# Substitutions in an antibody Fv directed at ribosomal silencing factor RsfS

Target, RsfS from an unclassified Candidatus Melainabacteria organism: MGLNDLDFAFIAANAANEKKGENILLLDVSKLTVISDYFLIVTAKSIPQIEAISKHIEETLLKLNYKMISKEGFVGSNWIVLDFGNLIVHIMSEKERNYYKLERFWSNGIIIDKKKWEKAS

Starting Fv (heavy chain H: and light chain L:, each numbered sequentially): VH: EVQLQESGPGLVQPSQSLSITCTVSGFSLTSNAIHWVRQSPGKGLEWLGVIGSKGRTAYNAAFISRLSISKDNSKSQVFFKMNSLQTNDTAIYFCVRLQFLGYSKAYWGQGTLVTVSA VL: DVLMTQTPLSLPVSLGDQASISCRSSQTVYDYFGENTLEWYLQKPGQSPKLLIYKASNRASGVPDRFSGSGSGTDFTLKISRVEAADLGVYYCFQRQIDYYTFGGGTKLEIK

All structures and effects on binding described here were computed, not measured.

## Aspartate in place of both L:Tyr32 and L:Glu35

In CDR-L1, L:Tyr32 lay against target Phe39 and Phe105, while L:Glu35 touched and hydrogen-bonded to target Tyr100. With aspartate at both positions, predicted binding fell far below that of the starting design, which remained the current lead. No reliable pose emerged. A charge probably suited the two phenylalanines poorly, although either substitution could have been responsible.

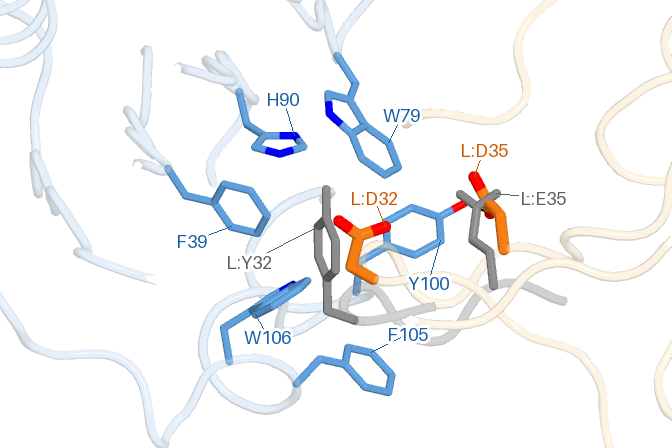
Aspartate at L:32 and L:35 near target Phe39, Tyr100 and Phe105, with old side chains gray, new ones orange and target residues blue. Here and below, any dashes link polar atoms that lie close in one sampled model; some don't hold up in repeat predictions, and the text doesn't count them.

## Proline in place of H:Tyr103

H:Tyr103, in CDR-H3, only grazed target Glu72. Modelled binding deteriorated with proline, and the variant was discarded. The complex could not be placed with confidence. With so little contact to lose, the likelier cause was proline's constraint on the loop backbone.

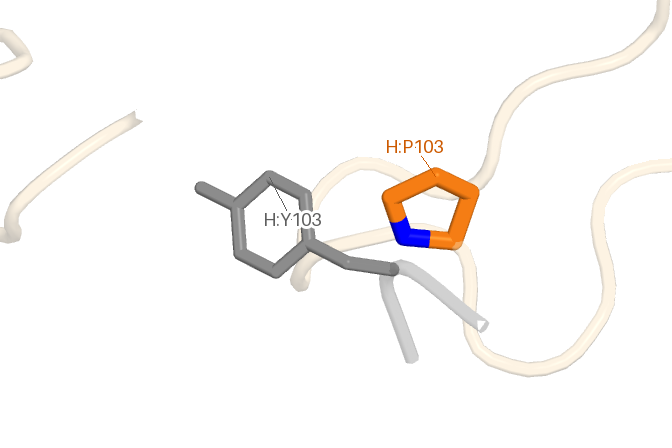
Proline in place of H:Tyr103, with no target residue close enough to be drawn.

## Tyrosine in place of H:Gly102

The neighboring H:Gly102 also just brushed target Glu72. Tyrosine preserved predicted binding and was not adopted. Its ring met target Val81 and hydrogen-bonded to His90, but L:Phe33 lost target Tyr100 and L:Ile98 lost target Phe105. The gains and losses may have cancelled.

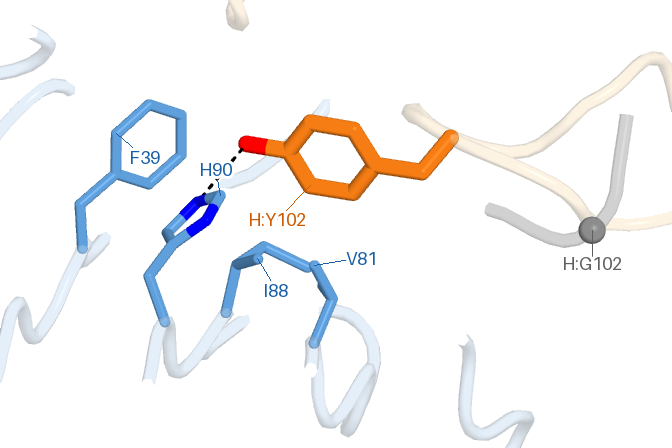
Tyrosine in place of H:Gly102 near target Val81 and His90, with the old binder laid onto the new pose.

## Glutamate in place of L:Tyr30 and arginine in place of L:Glu35

L:Tyr30 rested against target Arg104, and L:Glu35 still held its hydrogen bond to target Tyr100. Together the substitutions were expected to raise affinity, and this variant became the current lead.

L:Arg35 formed a salt bridge with target Glu72 and lay against Trp79, whereas L:Glu30 found no lasting partner. L:Lys55 also paired with target Glu72 and H:Gln99 reached target Ile69, though L:Phe33 lost target Tyr100. Positive charge beside the acidic Glu72 plausibly helped, but neither substitution was tested alone.

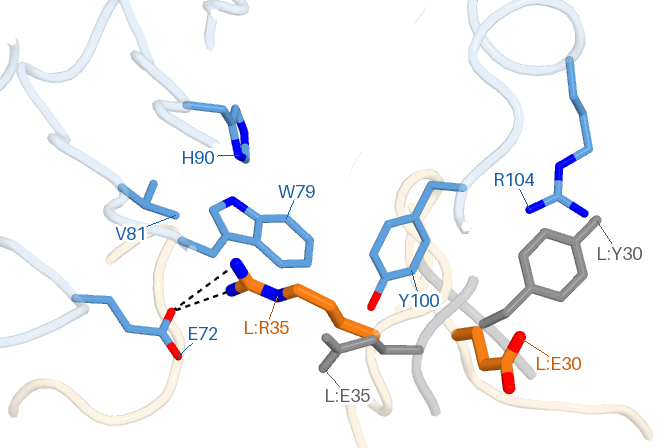
Glutamate at L:30 and arginine at L:35, with target Glu72, Trp79, Tyr100 and Arg104.

## Glycine in place of H:Thr57 and valine in place of L:Ile98

H:Thr57 (CDR-H2) skimmed target Val34, and L:Ile98 (CDR-L3) packed against target Thr33. The variant's computed affinity declined sharply, so the current lead stood. The shorter valine only brushed target Thr33 and Ile35, glycine stayed marginal to Val34, and H:Lys54 gained packing against target Asp37. These small changes did not readily explain so large a loss.

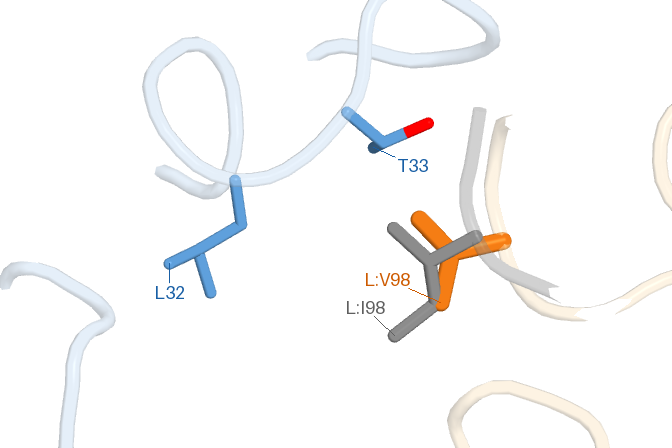
Valine in place of L:Ile98, with target Leu32 and Thr33.

## Histidine in place of H:Thr30

In CDR-H1, H:Thr30 hydrogen-bonded through its backbone to target Asn86. Histidine brought neither gain nor loss in the prediction and was not kept. It made only glancing contact with Asn86, suggesting that the original bond contributed little.

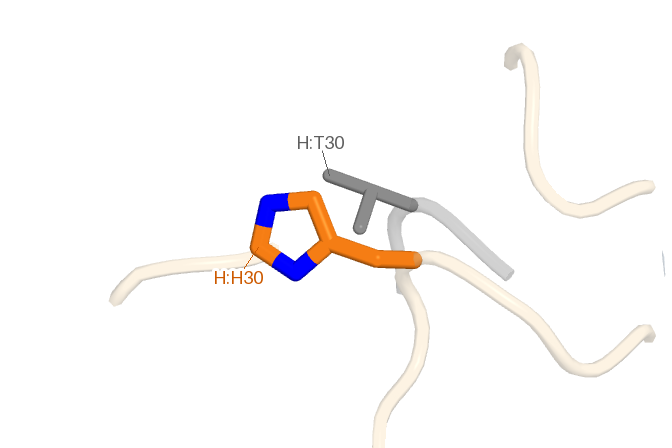
Histidine in place of H:Thr30, with no target residue near enough to be drawn.

## Glycine in place of H:Ser104 and phenylalanine in place of L:Tyr32

H:Ser104 (CDR-H3) scarcely reached target Ser70, while L:Tyr32 covered target Phe39 and Phe105. Per the model, binding moved neither up nor down, and the current lead was retained. Glycine had no steady contact. Phenylalanine kept both aromatic partners and added target Leu32, suggesting that the ring mattered more than its hydroxyl.

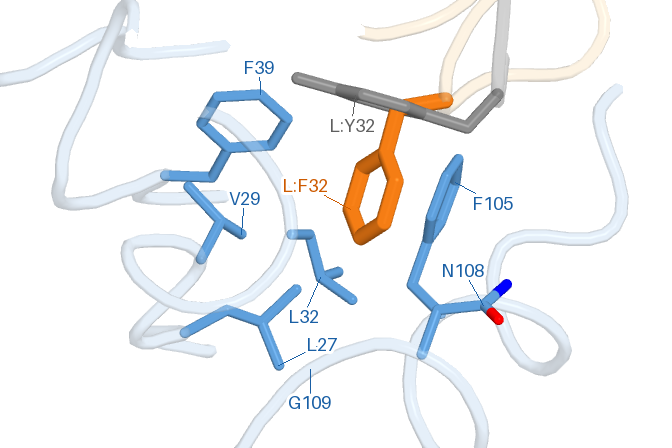
Phenylalanine in place of L:Tyr32, with target Leu32, Phe39 and Phe105.

## Leucine in place of H:Phe100 and histidine in place of L:Asp99

H:Phe100 (CDR-H3) sat on a hydrophobic patch formed by target Ile35, Phe39 and Ile88. L:Asp99 (CDR-L3) touched target Thr33 and hydrogen-bonded to it and to the Val34 backbone. Predicted binding deteriorated severely, and the variant was rejected. It had no dependable pose. Leucine may have underfilled the patch, or histidine may have broken the hydrogen bonds.

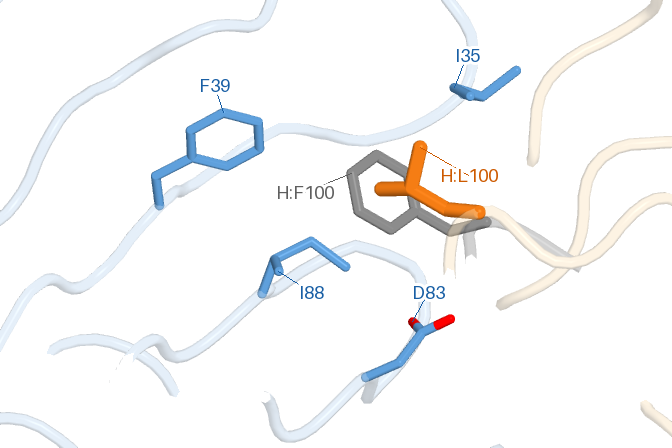
Leucine in place of H:Phe100, with target Ile35, Phe39, Asp83 and Ile88.

## Tyrosine in place of H:Val50 and asparagine in place of L:Asp99

H:Val50 (CDR-H2) packed against target Val34, beside the hydrogen bonds made by L:Asp99. Engineered into the current lead, the pair greatly loosened modelled binding and was dropped. Again no pose was trustworthy. Tyrosine could have crowded this target loop, and neutral asparagine could have accepted hydrogen bonds less well, but the two effects could not be separated.

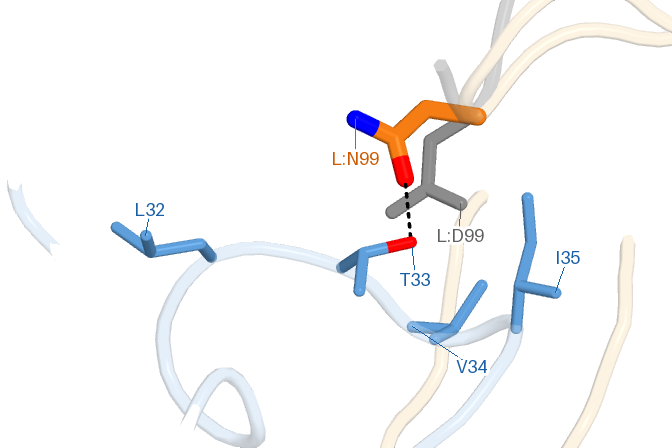
Asparagine in place of L:Asp99, with target Leu32, Thr33, Val34 and Ile35.

## Lysine in place of H:Arg56

H:Arg56 (CDR-H2) hydrogen-bonded to the backbone of target Ser30 and Thr33, packed against Ser30 and Val34, and formed a salt bridge with Asp37. Lysine was expected to lower affinity and was not kept.

It retained only the Ser30 bond and the Val34 contact. New packing of H:Lys54 on target Asp37 and of L:Tyr32 on target Trp106 did not compensate. Charge alone was apparently insufficient, since arginine's broad guanidinium group can serve several partners at once.

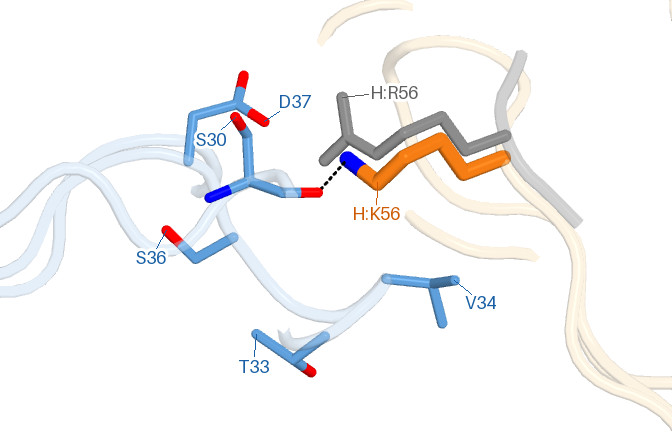
Lysine in place of H:Arg56, with target Ser30, Thr33, Val34 and Asp37.

## Serine in place of L:Tyr32

This variant changed only L:Tyr32, whose ring spanned target Phe39 and Phe105. Its computed affinity declined steeply, and it was set aside. Serine still touched Phe105 but lost Phe39. Read alongside the aspartate and phenylalanine variants, this pointed to a need for a large aromatic side chain.

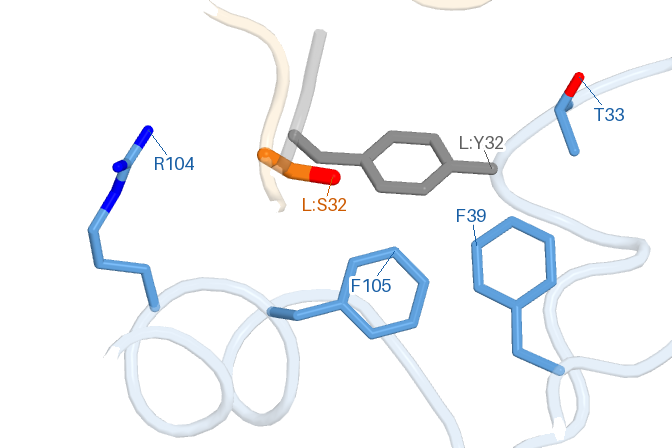
Serine in place of L:Tyr32, with target Thr33, Phe39 and Phe105.

## Tyrosine in place of H:Phe100

H:Phe100, on target Ile35, Phe39 and Ile88, was next changed alone. The tyrosine variant was a keeper, predicted to bind far better, and became the current lead. It preserved all three contacts and added a hydrogen bond to target His90. The ring probably continued to fill the hydrophobic patch while the hydroxyl reached a polar partner at its edge.

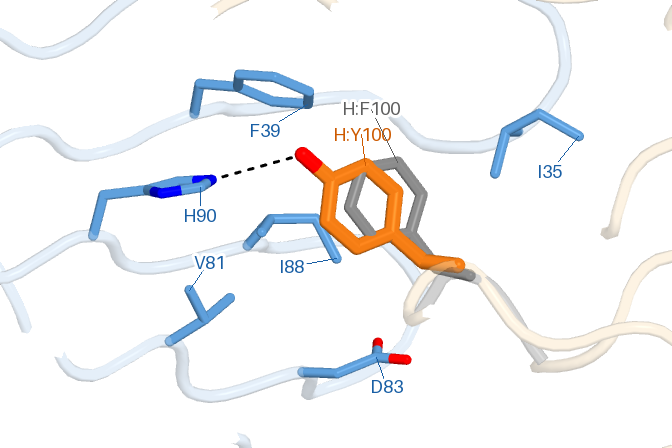
Tyrosine in place of H:Phe100, with target Ile35, Phe39, Ile88 and His90.

## Aspartate in place of H:Tyr103 and phenylalanine in place of L:Tyr32

In the current lead, H:Tyr103 touched target Glu72 and hydrogen-bonded to the Lys71 backbone. L:Tyr32 hydrogen-bonded to target Thr33 and packed against Thr33, Phe39 and Phe105. Modelled binding shifted neither way, and the pair was not adopted.

Aspartate made no stable contact, and phenylalanine lay against target Leu32, Thr33 and Phe39. L:Glu30 gained a salt bridge with target Arg104, while H:Gln99 lost target Ile69. The H:103 ring thus seemed dispensable, consistent with proline having disturbed the backbone.

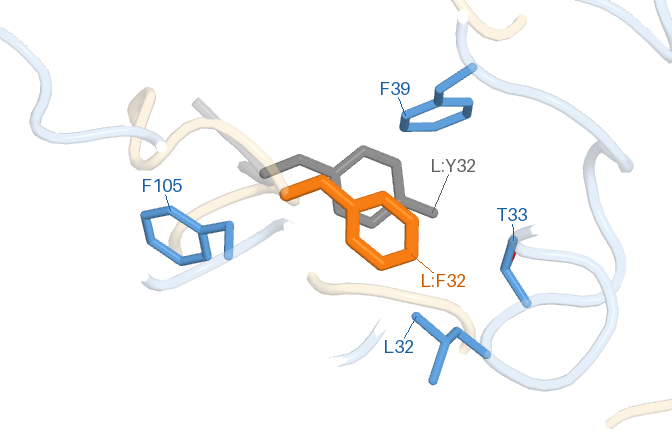
Phenylalanine in place of L:Tyr32, with target Leu32, Thr33, Phe39 and Phe105.

## Phenylalanine in place of L:Tyr32

Here the substitution was made alone, removing the hydroxyl from the ring that touched target Thr33, Phe39 and Phe105. Predicted binding held steady, and tyrosine stayed. Phenylalanine gave up the Thr33 hydrogen bond and the Phe105 contact but gained Leu32. Either ring appeared adequate as long as it covered Phe39.

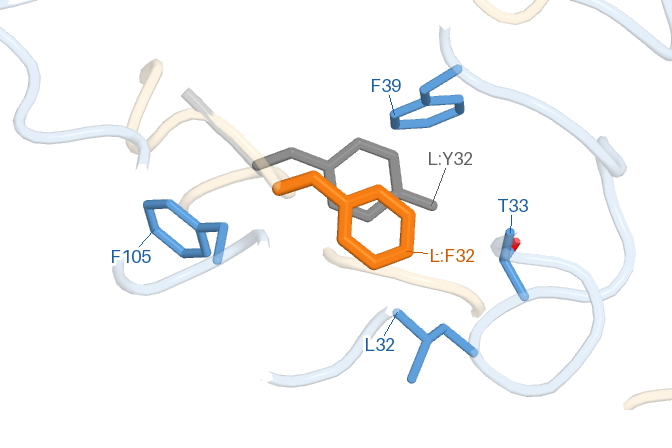
Phenylalanine alone in place of L:Tyr32, among target Leu32, Thr33, Phe39 and Phe105.

## Leucine in place of L:Asp99

L:Asp99 still hydrogen-bonded to target Thr33 and the Val34 backbone. Leucine loosened modelled binding and was rejected. It merely grazed target Leu32, although H:Tyr100 gained packing on target His90. A nonpolar side chain cannot accept hydrogen bonds, which probably explained the loss and agreed with the two paired variants that had removed this aspartate.

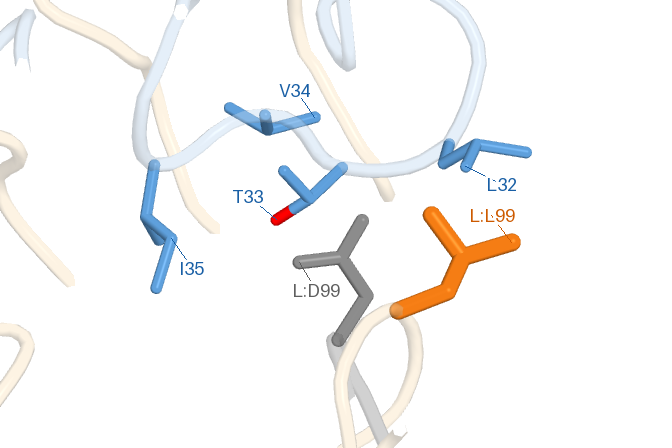
Leucine in place of L:Asp99, with target Leu32, Thr33, Val34 and Ile35.

## Glycine in place of H:Ser53

H:Ser53 (CDR-H2) hydrogen-bonded to target Asn86. Glycine was expected to raise affinity, and the variant became the current lead. It only brushed target Val34 and Asn86, so its contacts did not explain the gain. Glycine may have allowed the loop a more favorable backbone conformation.

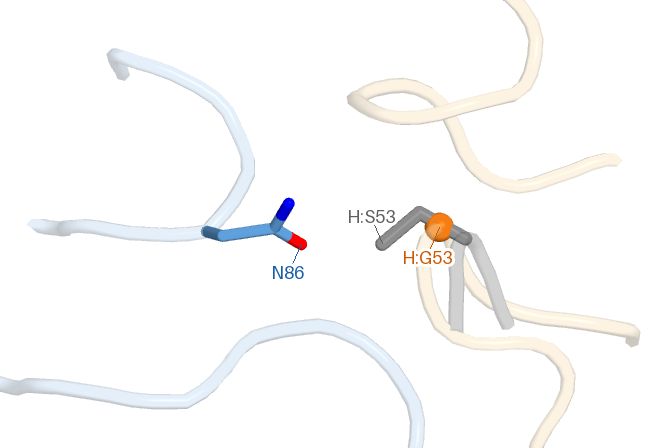
Glycine in place of H:Ser53, with target Asn86.

## The resulting design and the target's preferences

The best design carried glutamate in place of L:Tyr30, arginine in place of L:Glu35, tyrosine in place of H:Phe100 and glycine in place of H:Ser53. It had a confidently modelled interface and was predicted to bind far better than the starting Fv.

Final sequence: VH: EVQLQESGPGLVQPSQSLSITCTVSGFSLTSNAIHWVRQSPGKGLEWLGVIGGKGRTAYNAAFISRLSISKDNSKSQVFFKMNSLQTNDTAIYFCVRLQYLGYSKAYWGQGTLVTVSA VL: DVLMTQTPLSLPVSLGDQASISCRSSQTVEDYFGRNTLEWYLQKPGQSPKLLIYKASNRASGVPDRFSGSGSGTDFTLKISRVEAADLGVYYCFQRQIDYYTFGGGTKLEIK

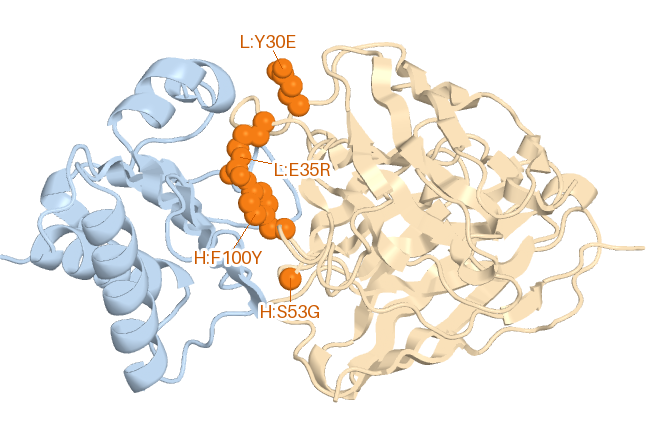
The whole final complex, with the target pale blue, the binder pale orange and side chains that differ from the start as orange spheres.

On the target's hydrophobic face, the predictions favored aromatic rings. Tyrosine at H:100 covered target Ile35, Phe39, Val81 and Ile88 while hydrogen-bonding to His90, and either tyrosine or phenylalanine served at L:32 against target Phe39. L:Phe33, never varied, extended this packing to target Ile41, Trp79 and Leu102.

Along the target loop from Ser30 to Asp37, they favored precise polar partners: arginine at H:56 and aspartate at L:99. Acidic target residues were met by basic ones, Glu72 by L:Arg35 and L:Lys55, and Asp5 and Asp37 by H:Lys54. Hydrogen bonds to target Asn86 appeared dispensable, and glycine was preferred at H:53.

The predictions argued against a small polar residue at L:32, lysine at H:56, leucine at L:99 and proline at H:103. Substitutions at H:50, H:57 and L:98, and leucine at H:100, also warranted caution, although each lowered predicted binding only as part of a pair.